Researcher: Which surface of the target does this nanobody cover? The target is a GDP-mannose pyrophosphatase from Verrucomicrobiota.

Target sequence: MSVPALWNLTQENLHAPCVVFDVYKEHFKHPTDGREGDFYVAHAPDWVTVVPVTRDGKIILVRQFRFGIRRLSWEFPGGVIDEGEDFLRAAARETAEETGFTGDAPVPLGSAAANPAIFNNRCRFVLIENCVRTTETHFDANEEIEMKLATPQETLDIARRGEMEHALMLAALAKAVLLRPQLFAR

Starting nanobody: QVQLQESGGGSVQAGGSLRLSCVASGSIRSIDLMDWYRQAPGKQRELVAGIFDSGVTNYGDFVKGRFTISRDNAKNTVYLQMDSLKPEDTAVYYCAALIETLGGIVRIYWGHGTQVTVSS

Here is the predicted structure of the unmutated complex.
Amino acid sequence: MSVPALWNLTQENLHAPCVVFDVYKEHFKHPTDGREGDFYVAHAPDWVTVVPVTRDGKIILVRQFRFGIRRLSWEFPGGVIDEGEDFLRAAARETAEETGFTGDAPVPLGSAAANPAIFNNRCRFVLIENCVRTTETHFDANEEIEMKLATPQETLDIARRGEMEHALMLAALAKAVLLRPQLFAR
Amino acid sequence: QVQLQESGGGSVQAGGSLRLSCVASGSIRSIDLMDWYRQAPGKQRELVAGIFDSGVTNYGDFVKGRFTISRDNAKNTVYLQMDSLKPEDTAVYYCAALIETLGGIVRIYWGHGTQVTVSS
Repeated sequence: MSVPALWNLTQENLHAPCVVFDVYKEHFKHPTDGREGDFYVAHAPDWVTVVPVTRDGKIILVRQFRFGIRRLSWEFPGGVIDEGEDFLRAAARETAEETGFTGDAPVPLGSAAANPAIFNNRCRFVLIENCVRTTETHFDANEEIEMKLATPQETLDIARRGEMEHALMLAALAKAVLLRPQLFAR
Repeated sequence: QVQLQESGGGSVQAGGSLRLSCVASGSIRSIDLMDWYRQAPGKQRELVAGIFDSGVTNYGDFVKGRFTISRDNAKNTVYLQMDSLKPEDTAVYYCAALIETLGGIVRIYWGHGTQVTVSS
């Protein structure tokens, strides 16, 4: 019975620049048995996904059109971590930009690979508590974003109904339920 | 359609008081958050105060206990009691609210603004 091996990256070449990610053709060799192959891997920046909780205990959700699936999706706020930016600072920045809310110092909830079969990036999950509205929102010309203050139970119901289409949003919710169960016990 | 209408603005001497009101009307299911913002000429719009439907409040740092926000959920109305007014409080004051309509749309709505002028 064989166990999975850690294959070695031996060469990579840019295949397609796609603005927000680049596709690389990466050559890998098996460490012990001579197998080798080419695999296409998307290189993308890490993201942050934020579970922002208002001072009165509601979760801030946003909804927008997702071009990849051509559907609206209820989601936690978040975005790309800028080069050189601390991900906890990115979490606070993205929350303020998308919702106008700011809160306590951000707390990490862990991370997950975005799509480890073909992407090399991770999503960082972050909790921000005691959020209040402090700024107005600013959107690009192509952005139409709804915002909702949902109870933790309403948030679970939104996920249960399939209205949270993004898999990493379900992962963020799972992290919040696992690491802050008292938020959802009410 | 949902509309927000401010009232209660005007001119007052420094040290005086004003009470602003904002009424939300139309096809409203719920109002989660009601805010007051202000904008002075040549400045960015800034938060004055906010109040959640639970009654939990927040204030901009410049308020320093001089203003009090309150709301009447039955009347879909938010109030801003402004005491100890200073000339630097001169601005247009805007009501904003996060509203879910009877049609299920959830978004932020803005009022037209009401002028507050504080003379020295």

Modeller: It covers a patch of strands and loops. The binder's CDR2 sits by target Thr54 to Lys58, CDR3 follows the strand from Glu146 to Leu149, and CDR1 reaches Leu149 and Arg133. Framework residues meet the target loop from Arg133 to Glu136. Numbering is sequential along each chain, with no antibody scheme. All structures and outcomes here are predictions, so experiments might show something different.

Researcher: What does the first step, D53Y in CDR2, do?

Modeller: It brings a large predicted loss. Binder Asp53 forms a salt bridge with target Lys58, although it also lies near the negative Asp56. With tyrosine, the binder cannot be placed reliably. The bridge may be worth more than relief from that repulsion, or the ring may not fit.

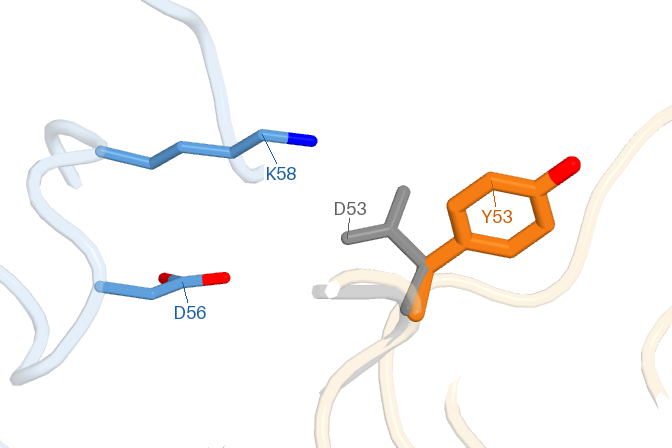
D53Y is shown with the old side chain in gray, the new one in orange, and target Asp56 and Lys58 in blue. Only one of the repeated predictions is pictured each time, with dashes for its possible hydrogen bonds; the discussion ignores those that don't recur across predictions.

Researcher: And V106A, in CDR3?

Modeller: That is expected to help, and it becomes the best design so far. Binder Val106 makes a backbone hydrogen bond to target Glu146. Alanine keeps it and adds a bond between its own backbone and that of target Met147. The smaller side chain plausibly lets the loop settle closer to the strand.

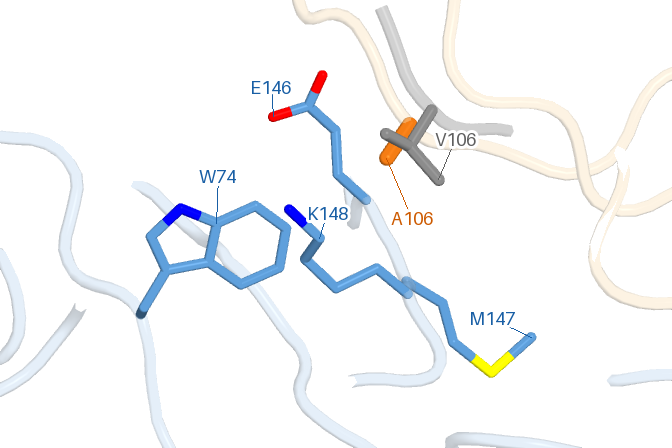
V106A is shown beside target Trp74, Glu146, Met147 and Lys148.

Researcher: With Ala106 in place, how does D32E+I108M, in CDR1 and CDR3, compare?

Modeller: It is inferior by the score, and neither substitution stays. Binder Glu32 rests against target Leu149 as aspartate does, and adds a hydrogen bond to its backbone. Binder Met108 keeps isoleucine's contact with target Met147 and also reaches Arg133. These added contacts don't explain the loss, though longer, flexible side chains may cost more to hold still.

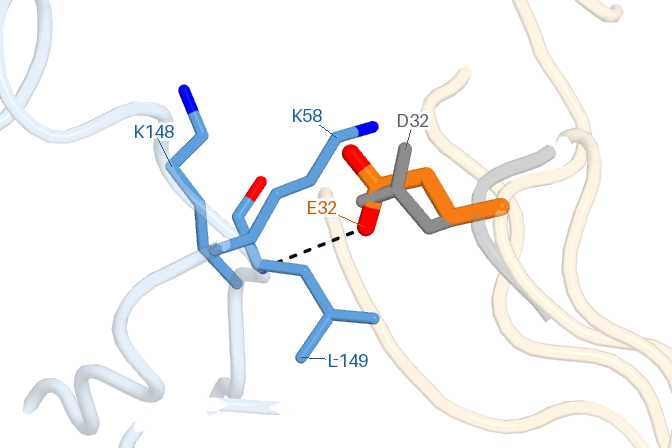
D32E appears with target Lys58, Lys148 and Leu149.

Researcher: What about I99A+I105Q, both in CDR3?

Modeller: The pair gives a predicted gain and is carried forward. Binder position 99 has no lasting contact with the target before or after. Binder Ile105 lies against target Glu146, whereas glutamine only grazes it, and elsewhere binder Asp32 gains a salt bridge to target Lys58. Removing a hydrophobic group from beside a carboxylate could be favorable, but neither substitution can take the credit alone.

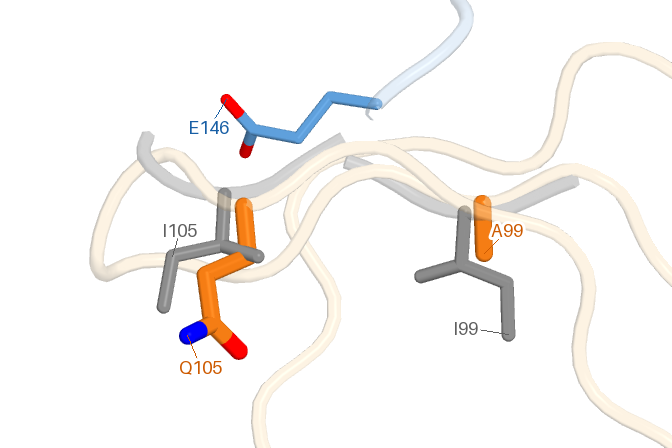
I99A+I105Q is drawn with target Glu146.

Researcher: How does F52N in CDR2 fare?

Modeller: It is predicted to be very harmful. Binder Phe52 nestles among target Thr54, Asp56, Phe101, Val132 and Leu149, and with asparagine no dependable arrangement of the complex emerges. A small polar amide probably cannot replace a ring on this largely hydrophobic patch.

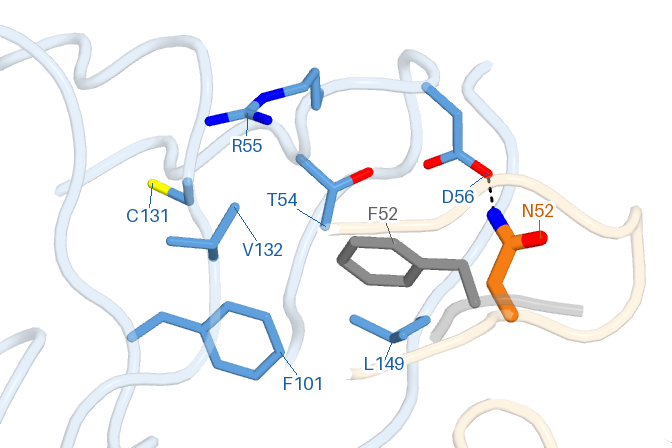
F52N is shown among target residues including Thr54, Asp56, Phe101, Val132 and Leu149.

Researcher: What comes of V56S+Q105Y, in CDR2 and CDR3?

Modeller: A large predicted loss. In the best design so far, binder Val56 leans on target Arg55 and Asp56, while binder Gln105 hardly meets target Glu146. The variant's position on the target is uncertain. Serine offers less nonpolar surface and tyrosine adds bulk, so either could be responsible.

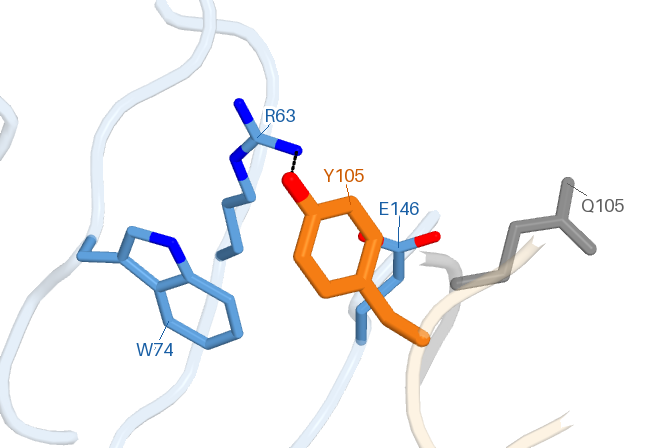
Q105Y appears beside target Arg63, Trp74 and Glu146.

Researcher: And V56L+L98H, in the same two loops?

Modeller: That is far inferior by the score. Binder Leu98 normally sits against target Met147 and Leu149, a hydrophobic match that the more polar histidine may spoil. Leucine at 56 also changes the shape offered to target Arg55 and Asp56. There is no trustworthy pose, and the two effects can't be separated.

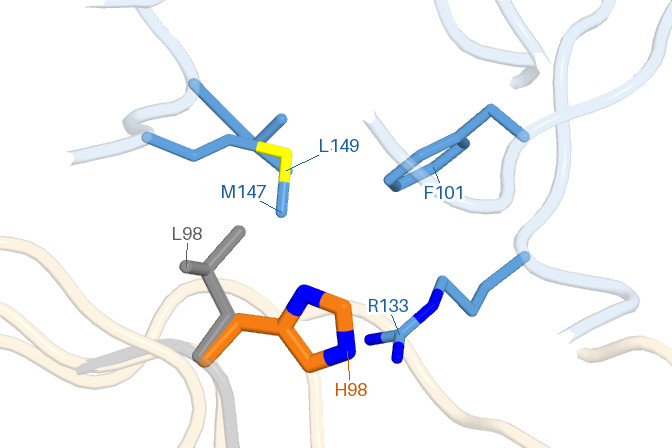
L98H is laid onto the earlier design's pose, with target Phe101, Arg133, Met147 and Leu149.

Researcher: What does V56Y do by itself?

Modeller: It is expected to hurt badly. Like valine, tyrosine contacts target Arg55 and Asp56, and binder Ala106 even picks up a contact with target Lys148. However, binder Thr57 loses its backbone hydrogen bond to target Arg55, and binder Tyr37 loses its packing against target Thr135. I infer that making room for the ring shifts the binder.

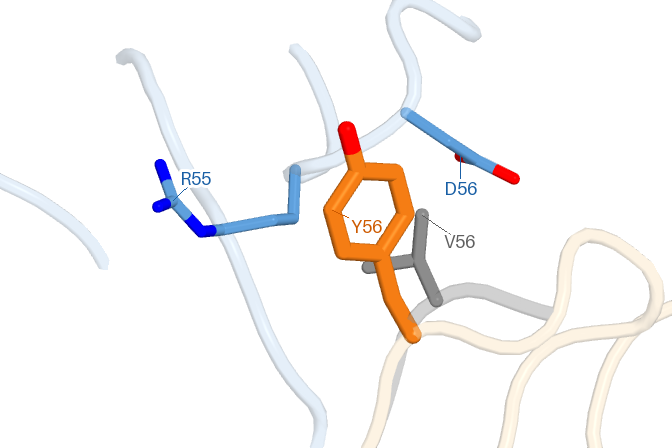
V56Y is shown with target Arg55 and Asp56.

Researcher: How about F52Y+R107Y, in CDR2 and CDR3?

Modeller: The predicted loss is large. Binder Arg107 only brushes target Met147 beforehand, while binder Phe52 is closely surrounded by target residues such as Phe101 and Val132. The variant has no convincing placement. A hydroxyl on that ring may be hard to accommodate, but this step doesn't isolate it.

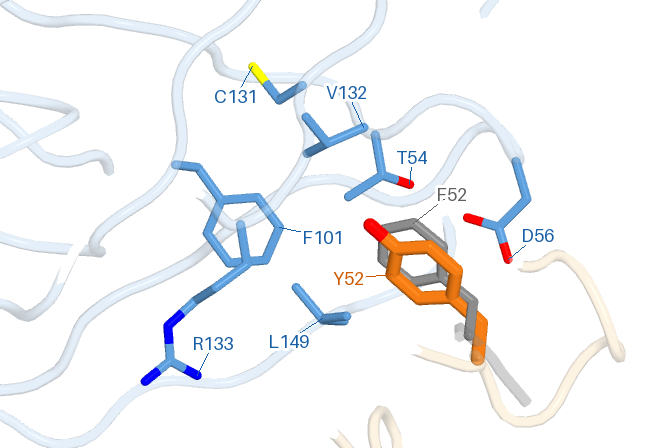
F52Y is drawn among target residues including Phe101, Val132, Arg133 and Leu149.

Researcher: And F52H alone?

Modeller: It is predicted to be strongly harmful. The binder's position becomes too uncertain to say whether any of phenylalanine's contacts survive. Histidine is aromatic but smaller and more polar, which suggests that a flat ring is not enough for target Phe101, Val132 and Leu149.

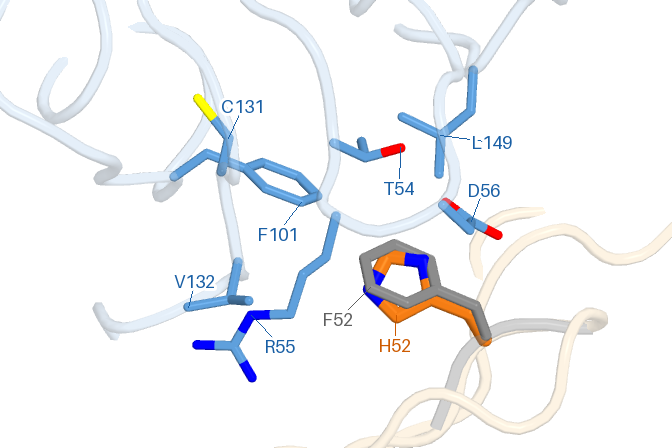
F52H appears with target residues including Thr54, Asp56, Phe101, Val132 and Leu149.

Researcher: What happens with I108T in CDR3?

Modeller: It is superior by the score and joins Ala99, Gln105 and Ala106 in the best design so far. Going into this step, binder Ile108 rests against target Arg133 and Met147. Threonine trades that packing for a hydrogen bond to Arg133, and binder Ala106 gains contact with target Lys148. A compact side chain with a hydroxyl seems to suit the arginine's charged end better than hydrocarbon does.

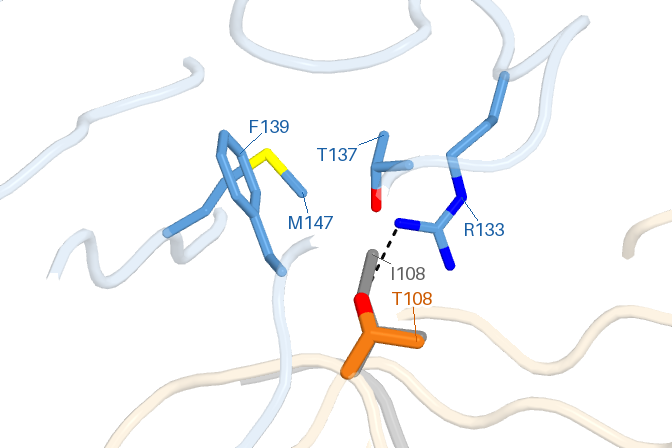
I108T is shown with target Arg133, Thr137, Phe139 and Met147.

Researcher: On that background, what does F52L do?

Modeller: It is expected to hurt. Leucine only skims target Asp56 and Leu149, giving up phenylalanine's broad contact. Binder Asp32 also loses its salt bridge to target Lys58, and binder Val56 its contact with target Asp56. The setback is milder than with asparagine or histidine, so hydrophobicity probably counts, with the ring's size and shape supplying the rest.

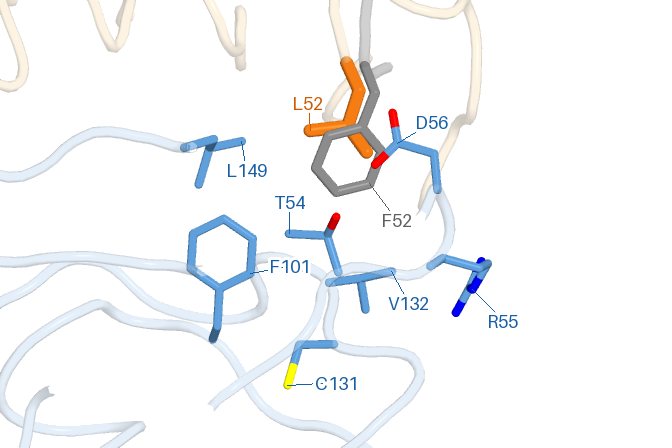
F52L is drawn with target residues including Thr54, Asp56, Phe101, Val132 and Leu149.

Researcher: How does V56Y+T108M compare?

Modeller: It is far inferior by the score. The pair replaces the valine lying on target Arg55 and Asp56 and removes the hydroxyl that bonds to target Arg133. No new contacts can be read with confidence. V56Y alone is already a large predicted loss, so methionine's share is unclear.

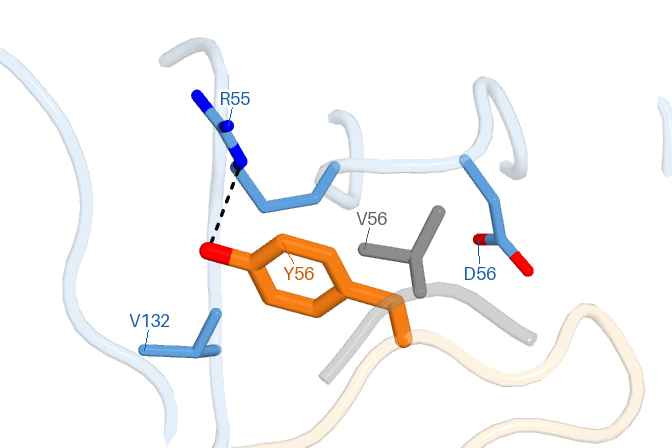
V56Y appears beside target Arg55, Asp56 and Val132.

Researcher: What about L98K+G104D, both in CDR3?

Modeller: That is expected to hurt severely. Binder Leu98 covers target Met147 and Leu149, and binder Gly104 lightly touches target Arg63 and Glu146, but the variant finds no reliable seat. Lysine would bring charge onto a hydrophobic surface, while aspartate could restrict the loop or repel Glu146. Either or both may matter.

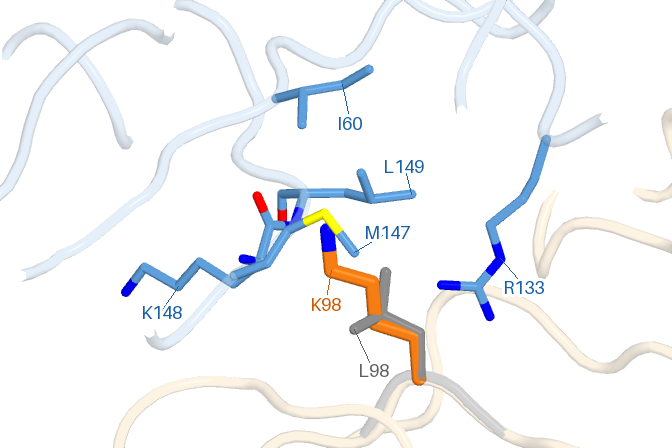
L98K is laid onto the earlier design's pose, with target Ile60, Arg133, Met147, Lys148 and Leu149.

Researcher: And D32Y+L33F, in CDR1?

Modeller: It gives a large predicted loss. Binder Tyr32 lies against target Lys148 and Leu149 and hydrogen bonds to Lys148. It lacks aspartate's salt bridge to target Lys58 and the bond that aspartate by now makes to the Leu149 backbone. Binder Phe33 keeps leucine's contact with target Arg133 but loses Phe101. In CDR3, Ala106 loses its backbone bond to target Glu146 and its contact with Lys148, so the added bulk may disturb the neighboring loop too.

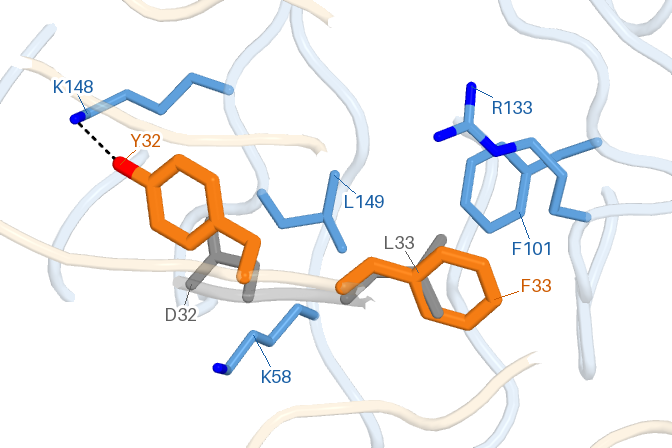
D32Y+L33F is shown with target Lys58, Phe101, Arg133, Lys148 and Leu149.

Researcher: What does D35T do, at the end of CDR1?

Modeller: It is predicted to be harmful. Binder Asp35 forms a salt bridge with target Arg133, whereas threonine makes no persistent contact with the target. Losing that charge pair is the simplest explanation.

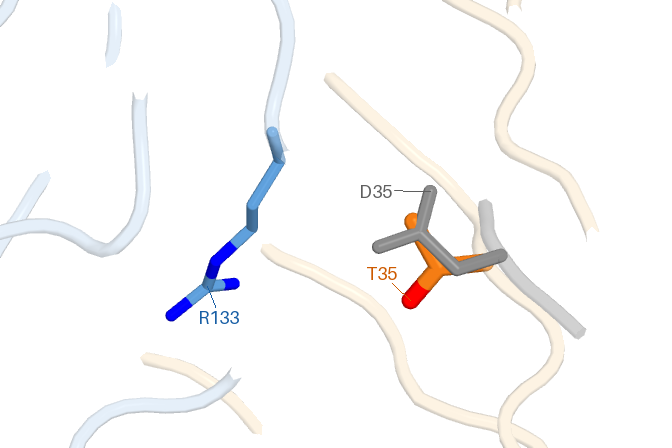
D35T is drawn with target Arg133.

Researcher: And D35Y at the same position?

Modeller: Here the predicted loss is large. Tyrosine lies against target Arg133 and hydrogen bonds to it, but the salt bridge is gone, and binder Asp32 loses its bond to the backbone of target Leu149. Both neutral replacements fall short, which suggests that the charge matters, and tyrosine's bulk may add a further cost.

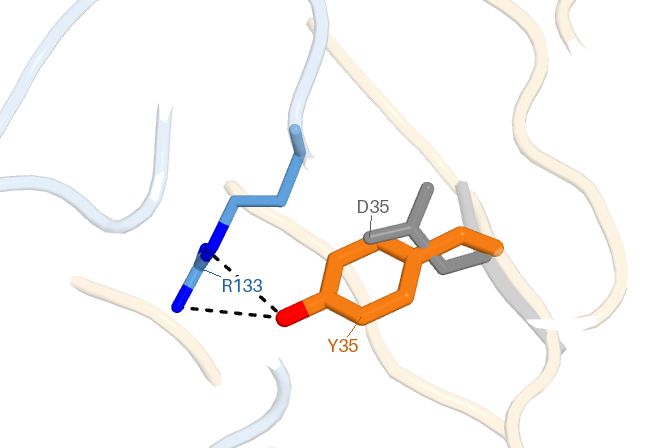
D35Y appears beside target Arg133.

Researcher: How does T57Q+R107K, in CDR2 and CDR3, turn out?

Modeller: It is predicted to be harmless, with about the same standing, and is not carried forward. Binder Gln57 keeps threonine's hydrogen bond to target Arg55, presumably because that bond uses the binder's backbone. Binder Arg107 at this point rests on target Ala141, while lysine just grazes Met147. Neither original side chain appears critical, although opposing effects could cancel.

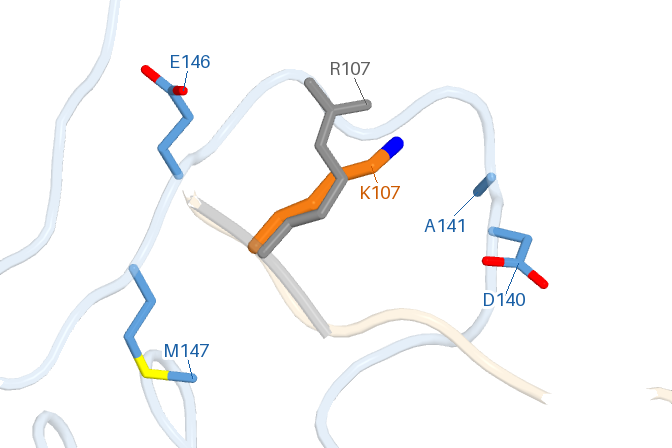
R107K is shown with target Asp140, Ala141, Glu146 and Met147.

Researcher: Which design is best overall?

Modeller: The one carrying I99A+I105Q+V106A+I108T. It is far superior to the start by the score, and its interface is predicted with confidence.

Final sequence: QVQLQESGGGSVQAGGSLRLSCVASGSIRSIDLMDWYRQAPGKQRELVAGIFDSGVTNYGDFVKGRFTISRDNAKNTVYLQMDSLKPEDTAVYYCAALAETLGGQARTYWGHGTQVTVSS

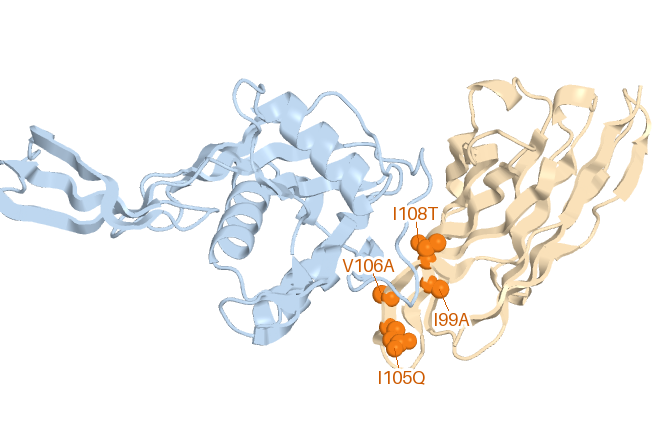
The whole final complex is shown with the target in pale blue, the binder in pale orange, and the side chains that differ from the start as orange spheres.

Researcher: So what does this target want from a binder?

Modeller: The predictions favor a hydrophobic center with matched charges around it. Binder Phe52 covers target Phe101, Val132 and Leu149 in a way no tested replacement matches. Binder Leu98 covers target Met147 and Leu149, though the case for keeping it comes only from paired substitutions. Acidic side chains are favored at binder 35, facing target Arg133, and at 53 and probably 32, facing target Lys58. Binder framework residues Tyr37, Arg45, Leu47 and Trp110 meet target Thr134 to Glu136, but go untested.

Elsewhere the predictions favor compact side chains: valine at binder 56, alanine at 106, where the backbone pairs with the target strand, and threonine at 108, where a hydroxyl reaches Arg133. They disfavor polar groups in the hydrophobic center, removal of those salt bridges, and tyrosine at binder 35, 53 or 56. Extra local contacts from a larger side chain are a poor guide here, especially when hydrogen bonds are lost elsewhere.